# Binding the helical face and edge strand of a RelE/ParE family toxin

The surface to be covered consists of an N-terminal strand and the helices that follow it, with hydrophobic side chains lying among charged ones. It belongs to a RelE/ParE family toxin from a type II toxin-antitoxin system of Aquibium. An 88-residue minibinder meets it with β-strands and their connecting loops.

Target sequence: MKIRLTRAASDEIQDIYGYLAIQLPSARAGFEERLLQVLRDIRDFPETGRATDKASVRIRNTRPYPYLIYFRTSASEVVVVRVLHGARDPKLCPPDLASRYP

Starting binder sequence: MDLDKLLEEVKNIIAAELNLSPEEVKVAGSPGSKQASLSKDVELILTYMILDDGTYFYFELKRDKNKYKKGKIKYNKKTGEFEFDIKD

Folding the sequences together gives this model.
Amino acid sequence: MKIRLTRAASDEIQDIYGYLAIQLPSARAGFEERLLQVLRDIRDFPETGRATDKASVRIRNTRPYPYLIYFRTSASEVVVVRVLHGARDPKLCPPDLASRYP
Amino acid sequence: MDLDKLLEEVKNIIAAELNLSPEEVKVAGSPGSKQASLSKDVELILTYMILDDGTYFYFELKRDKNKYKKGKIKYNKKTGEFEFDIKD
Repeated sequence: MKIRLTRAASDEIQDIYGYLAIQLPSARAGFEERLLQVLRDIRDFPETGRATDKASVRIRNTRPYPYLIYFRTSASEVVVVRVLHGARDPKLCPPDLASRYP
Repeated sequence: MDLDKLLEEVKNIIAAELNLSPEEVKVAGSPGSKQASLSKDVELILTYMILDDGTYFYFELKRDKNKYKKGKIKYNKKTGEFEFDIKD
């Protein structure tokens, strides 16, 4: 299964990297490594994560980081459509985790 | 194209787009993670991800002590082309 990022997802990742580089530099390298691990898991097991109301859109967390990966699957590829701070979905990002990474 | 050559091309793209000499932009470190290069008062932080459709590069430049420029470059594996977007 192939995996790619939309422009929106790529922009959001860059914003997170920039935020961490300035505000929490000790966490940036760990987040980069965790993000790659989660993306590989999604590529290999696209039926992981939580289903949403939208068909074929799923969500995977990046614990211990508060970011959520929204992705869509098709027959030939996985597309990461958004990468957002989990404050928008408290069920997947507990408030204490969200507060550590504003 | 191997990763070392991709990194060299990305360095050249960043230097060209920001009017820096190639000697001002050096890439050091290990693949798949953070790399930094320094010249004078310019600091580059480069991160990349290798995915099935290509390699995504994310960079930030700092001049003096402040954030100066950021951007991203994608090497598209299917077309062999670089796609880039550079911001303040």

All structures and binding changes here are computed predictions, not observations. Each variant edits the baseline, meaning the best binder so far.

## The first target helix and the neighbouring strand

The first variant combines E60F, K72R and D85E. Binder Glu60 grazes target Gly18 and Ala21, binder Lys72 contacts target Ser10 and Asp11, and binder Asp85 pairs with target Arg7. The edits render the binder less sticky in the prediction. Phe60 lies against target Tyr17 and Gly18, and both salt bridges survive, but Glu85 approaches target Asp11. Repulsion there may contribute.

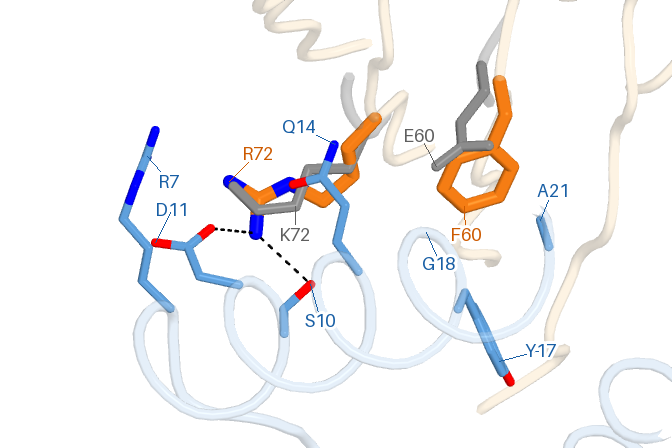
K72R and E60F, with old side chains gray, new ones orange, and target residues, including Ser10, Asp11 and Tyr17, blue. Here and below, any dashes link polar atoms that lie close in one sampled model; the text counts only contacts that most of the models share.

Next come E9R, Y58F and I86V. Of these binder positions, only Tyr58 steadily touches the target, hydrogen-bonding to Ser10 and resting against Ile13, Gln14 and Tyr17. The binder is predicted to become less potent at binding. Phe58 keeps the packing but lacks the hydroxyl for the hydrogen bond, a plausible cost that cannot be separated from the other edits.

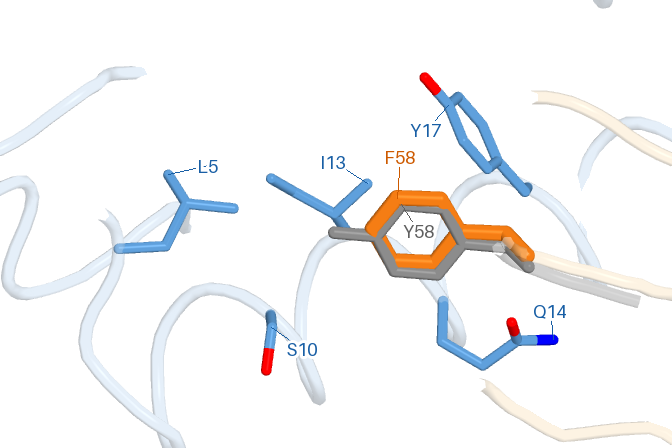
Y58F beside target Ser10, Ile13, Gln14 and Tyr17.

D52A trims a binder loop residue that touches target Lys2 and forms a salt bridge with target Arg43. Modeling suggests that the binder loses a great deal of affinity. No reliable bound arrangement emerges, so the cause is uncertain; aspartate may help seat this loop beside the target's strand.

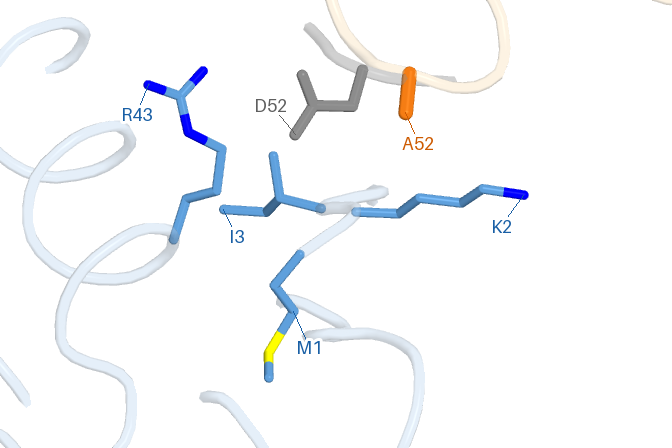
D52A near target Lys2, Ile3 and Arg43.

D53F, Y56M and K78H alter binder residues that lie, respectively, against target Arg4, against target Leu5 and near target Lys2. With these in place, predicted binding falls sharply. The binder cannot be placed with confidence, and no single edit can be blamed.

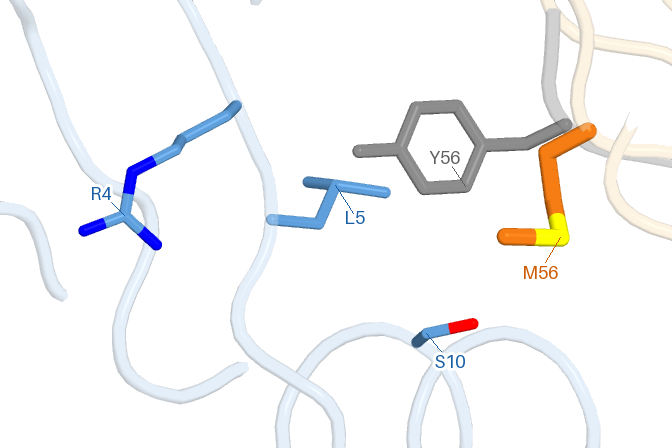
Y56M beside target Arg4, Leu5 and Ser10.

## Around target Gln14, Tyr17 and Arg28

T47S, K70S and K72R are made together, still on the starting design. Binder Thr47 contacts target Tyr17 and Glu32, binder Lys70 meets target Gln14 and Asp15, and binder Lys72 meets target Ser10 and Asp11. In silico, affinity improves greatly, and all three edits enter the baseline. Ser47 hydrogen-bonds to target Arg28, while Ser70 only brushes target Gln14. Arg72 keeps the salt bridge to target Asp11 and adds a hydrogen bond to Gln14, as its broad guanidinium group allows. These new polar contacts may outweigh the lost ones, which include binder Asp52's bridge to target Arg43.

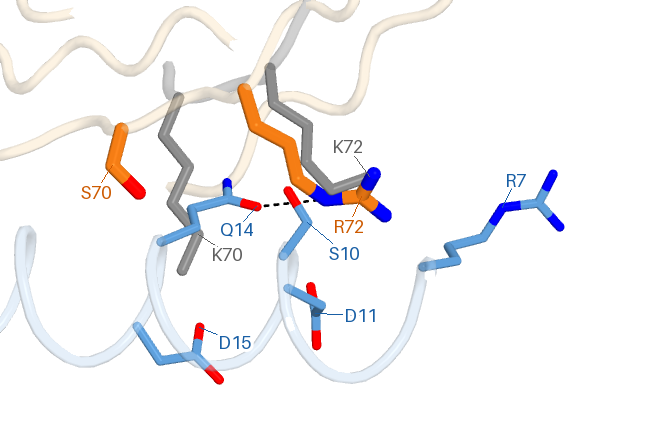
K72R and K70S near target Ser10, Asp11, Gln14 and Asp15.

Y48N, E60I and D85T follow. In this baseline, binder Glu60 rests on target Tyr17 and Ala21 and pairs with target Arg28. Binder Tyr48 grazes target Glu32, and binder Asp85 hydrogen-bonds through its backbone to target Gln14. The edits render the modelled binder less sticky. Ile60 packs against the helix but cannot form a salt bridge, and Thr85 makes no lasting contact. Either loss could matter.

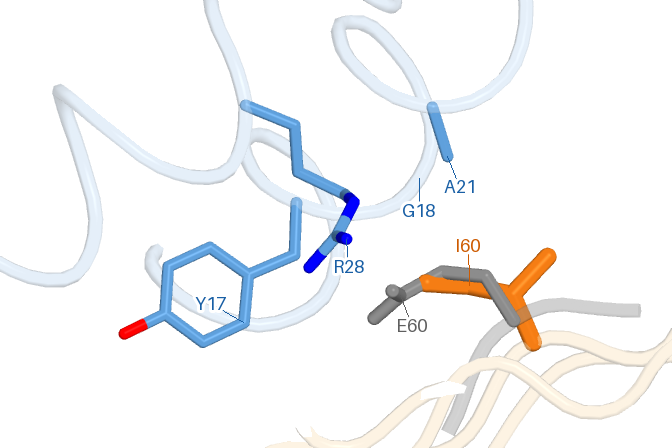
E60I among target Tyr17, Gly18, Ala21 and Arg28.

Another variant carries S33T, Y56R and E83D. Binder Ser33 hydrogen-bonds to target Glu32, and binder Glu83 skims target Arg7. Binder Tyr56 covers target Leu5 and Ser10 and hydrogen-bonds to the Leu5 backbone. The binder is predicted to be far less potent at binding. There is no trustworthy complex to inspect, though losing the aromatic ring over Leu5 is a reasonable suspect.

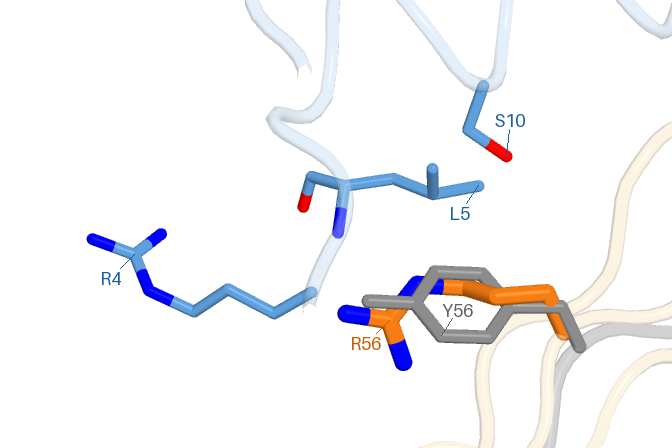
Y56R, laid onto the earlier design's pose, beside target Arg4, Leu5 and Ser10.

E60F alone replaces the binder glutamate that contacts target Tyr17, Ala21 and Arg28. Modeling suggests that the binder loses affinity. The ring settles against target Gln14, Tyr17 and Gly18, but the Arg28 salt bridge disappears. Added hydrophobic surface apparently does not repay the loss of the acid.

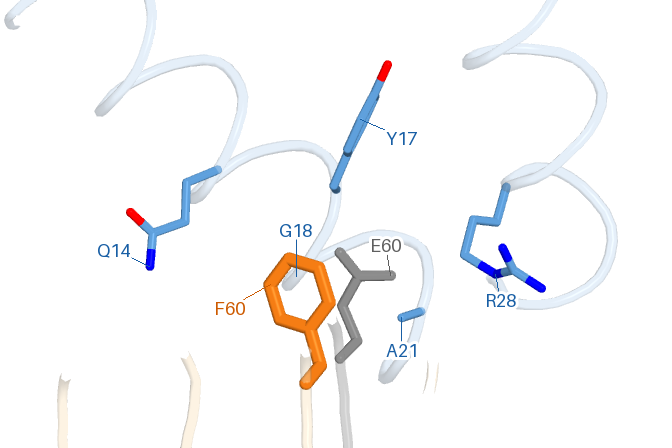
E60F among target Gln14, Tyr17, Gly18 and Arg28.

S47T restores the starting residue where binder Ser47 hydrogen-bonds to target Arg28. With it in place, computed binding falls steeply. Thr47 keeps that bond and touches target Tyr17 and Glu32, yet binder Glu60 loses its bridge to Arg28, and binder Arg72 its bond to target Gln14. The extra methyl group may disturb this network, and the reversal suggests that T47S contributes to the earlier gain.

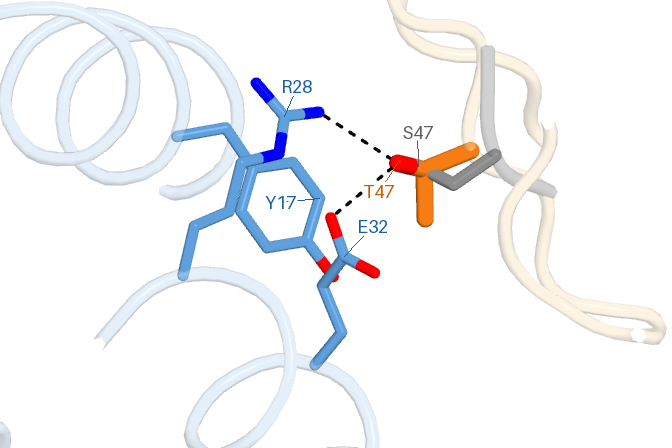
S47T beside target Tyr17, Arg28 and Glu32.

## Around target Gly18 and Ile22

K67L changes a residue on the binder's fourth strand that has no stable target contact. In silico, affinity improves over the baseline, and the edit is carried forward. Leu67 covers target Gly18 and Ile22, while binder Tyr68 leaves Ile22 and binder Ser70 gains a hydrogen bond to target Gln14. Leucine probably suits this nonpolar patch, where glycine leaves room for a close approach.

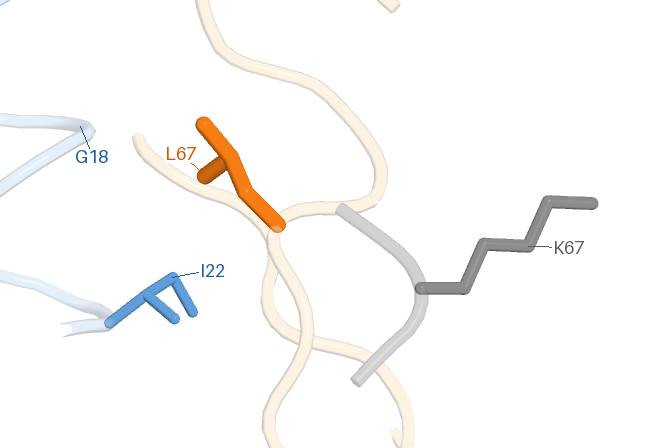
K67L beside target Gly18 and Ile22, with the old binder laid onto the new pose.

E60F is now made alongside binder Leu67, with Glu60 still contacting target Tyr17, Ala21 and Arg28. The edit is predicted to render the binder less sticky. Phe60 gives up the salt bridge and meets target Gln14, Tyr17 and Gly18, while Leu67 loses Gly18. The two side chains may compete for that surface.

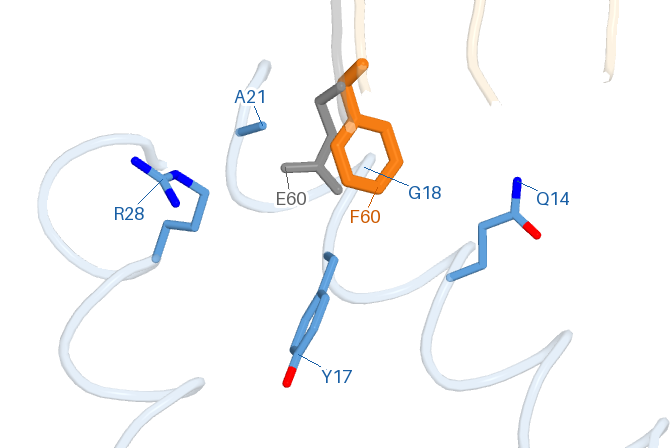
E60F near target Tyr17, Gly18, Ala21 and Arg28.

## From the target's strand to Ser10 and Asp15

I50P, Y58F and D64G come together. Binder Ile50 and Asp64 have no steady target partners, whereas binder Tyr58 hydrogen-bonds to target Ser10. The edits render the modelled binder less potent at binding. Phe58 keeps its packing without that bond, and Gly64 grazes target Ile22. The missing hydroxyl may matter, as may a proline interrupting a strand's backbone hydrogen bonds.

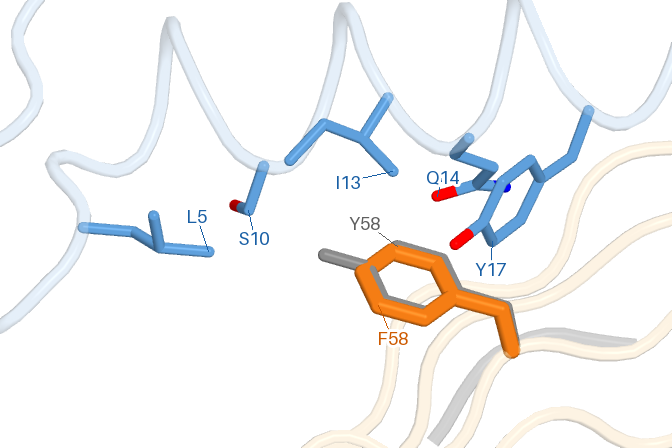
Y58F facing target Ser10, Ile13, Gln14 and Tyr17.

D53H changes the binder loop residue lying against target Arg4. Modeling suggests a large loss of affinity. His53 still touches Arg4, but binder Asp52 and Tyr56 lose their hydrogen bonds to the backbone of target Ile3 and Leu5, respectively. A small acid beside this basic strand probably helps hold the loop in register.

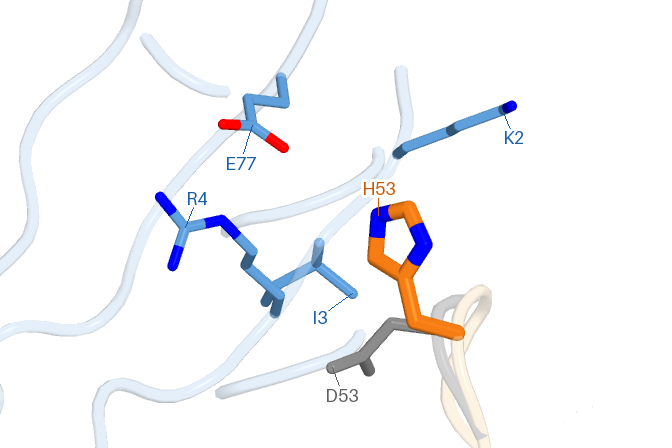
D53H near target Lys2, Ile3, Arg4 and Glu77.

I45V, Y58F and E60F alter binder Ile45, which leans on target Arg28, and the binder's polar partners for target Ser10 and Arg28. With these in place, predicted binding falls sharply. Val45 retains its contact, but the Ser10 hydrogen bond and Arg28 salt bridge vanish, as does binder Ser47's bond to Arg28. The polar losses may add up.

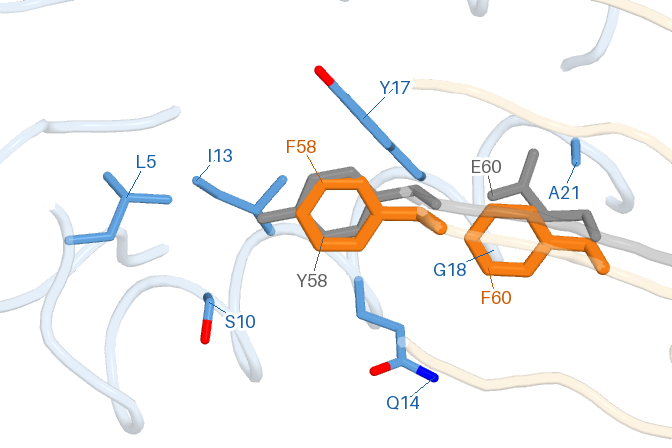
Y58F and E60F along target Ser10, Gln14, Tyr17 and Gly18.

K87D reverses the charge of a binder lysine that bridges target Asp11 and Asp15 and lies across target Gln14. In silico, affinity declines greatly relative to the baseline. Asp87 hydrogen-bonds to Gln14, but both salt bridges are gone. This acidic patch most likely needs a positive partner.

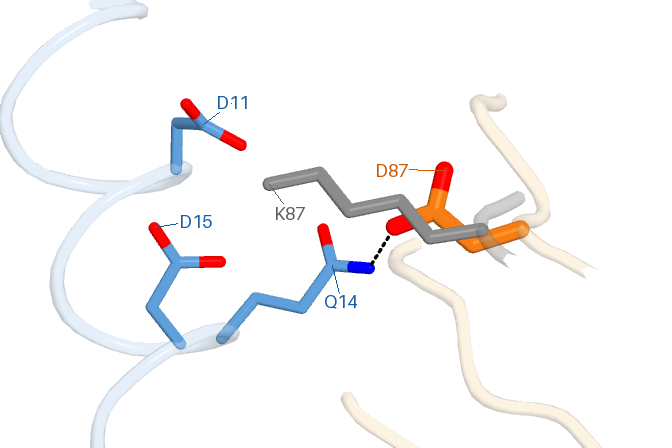
K87D facing target Asp11, Gln14 and Asp15.

## Across the target's helical face

A16E, Y58F and D85E form the next variant. Binder Ala16 has no steady target contact, binder Tyr58 hydrogen-bonds to target Ser10, and the backbone of binder Asp85 bonds to target Gln14. The edits leave the binder less sticky in the model. Glu85 reaches target Arg7, but the new salt bridge apparently fails to offset the loss of both hydrogen bonds.

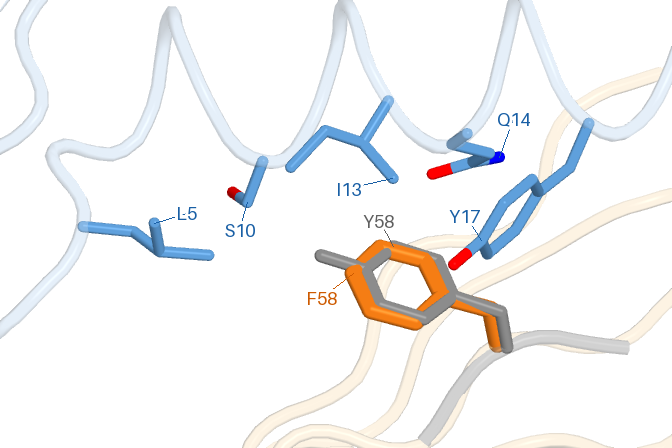
Y58F among target Leu5, Ser10, Ile13 and Tyr17.

E60F, N66K and D85E change binder residues that respectively pair with target Arg28, brush target Ile22 and bond to target Gln14. The binder is predicted to be less potent at binding. Lys66 stays peripheral, Glu85 trades Gln14 for target Arg7, and Phe60 forfeits the Arg28 bridge. Given its effect alone, E60F could account for the decline.

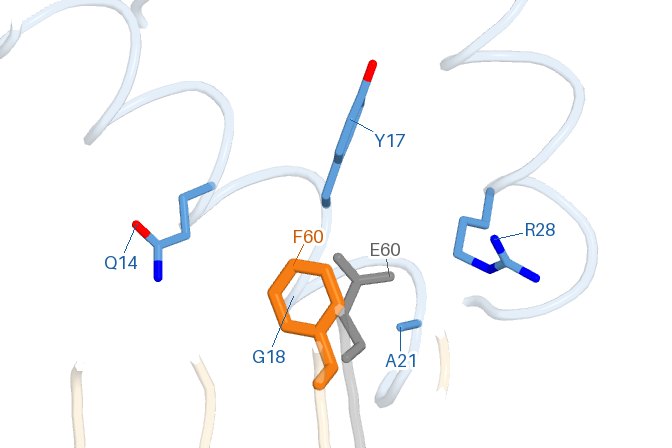
E60F beside target Gln14, Tyr17, Gly18 and Arg28.

G32Y, L51M and Y58N come next. Binder Gly32 skims target Glu32, binder Leu51 rests on target Leu5, and binder Tyr58 spans target Ser10 to Tyr17. Modeling suggests that much affinity is lost. No dependable pose results. Removing the central ring is a plausible cause, though either other edit could contribute.

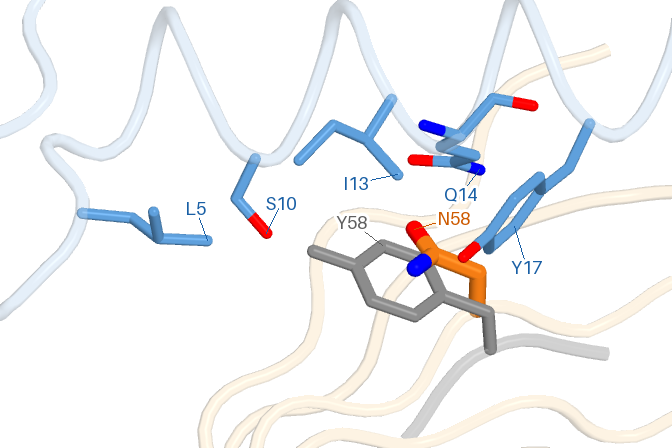
Y58N, laid onto the earlier design's pose, near target Ser10, Ile13 and Tyr17.

K34F, M49L and K87S are combined. Binder Lys34 has no steady target partner, binder Met49 touches target Leu36, and binder Lys87 bridges target Asp11 and Asp15. With these edits in place, computed binding falls steeply. Phe34 stays out of contact and Leu49 still meets Leu36, but Ser87 merely grazes target Gln14. The missing salt bridges are the likeliest cause, in line with K87D.

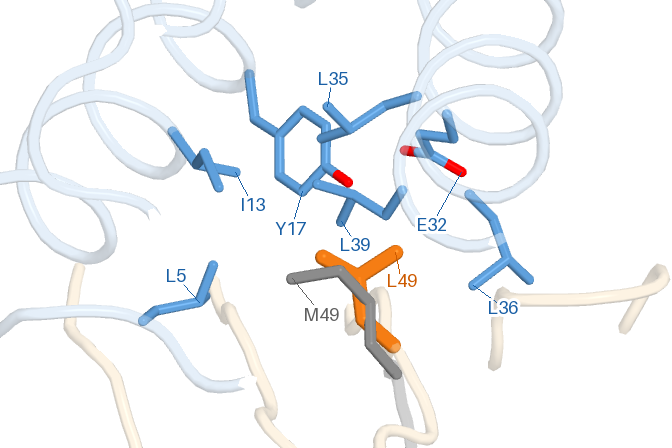
M49L among target Ile13, Leu35, Leu36 and Leu39.

## The interface as a whole

The best design carries T47S, K67L, K70S and K72R, and is predicted to bind far better than the start, with a confidently modelled interface.

Final binder sequence: MDLDKLLEEVKNIIAAELNLSPEEVKVAGSPGSKQASLSKDVELILSYMILDDGTYFYFELKRDKNLYKSGRIKYNKKTGEFEFDIKD

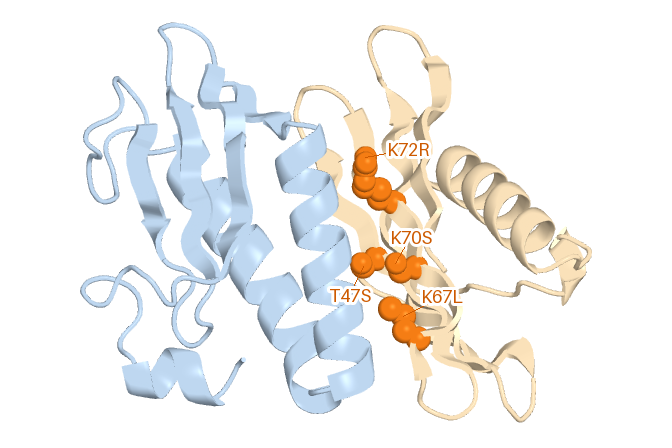
The final complex, with the target pale blue, the binder pale orange and side chains that differ from the start as orange spheres.

Along the target's strand, the predictions favor binder Asp52 and Asp53 beside target Lys2 to Arg4, with binder Leu51 and Tyr56 over target Leu5. On the helices, they favor nonpolar side chains at binder position 67, against target Gly18 and Ile22, and retain one at binder position 49, against target Leu36. Binder Tyr58 supplies both a central ring and a hydroxyl for target Ser10, although it is never edited alone.

Around that packing, the predictions favor matched polar partners: positive binder Arg72 and Lys87 at the target's Asp11, Gln14 and Asp15 patch, and small Ser47 with acidic Glu60 on the binder facing target Arg28. They argue against threonine at binder position 47, hydrophobic replacements at 60, loss of the positive charge at 87, and replacing the loop aspartates or either of these tyrosines.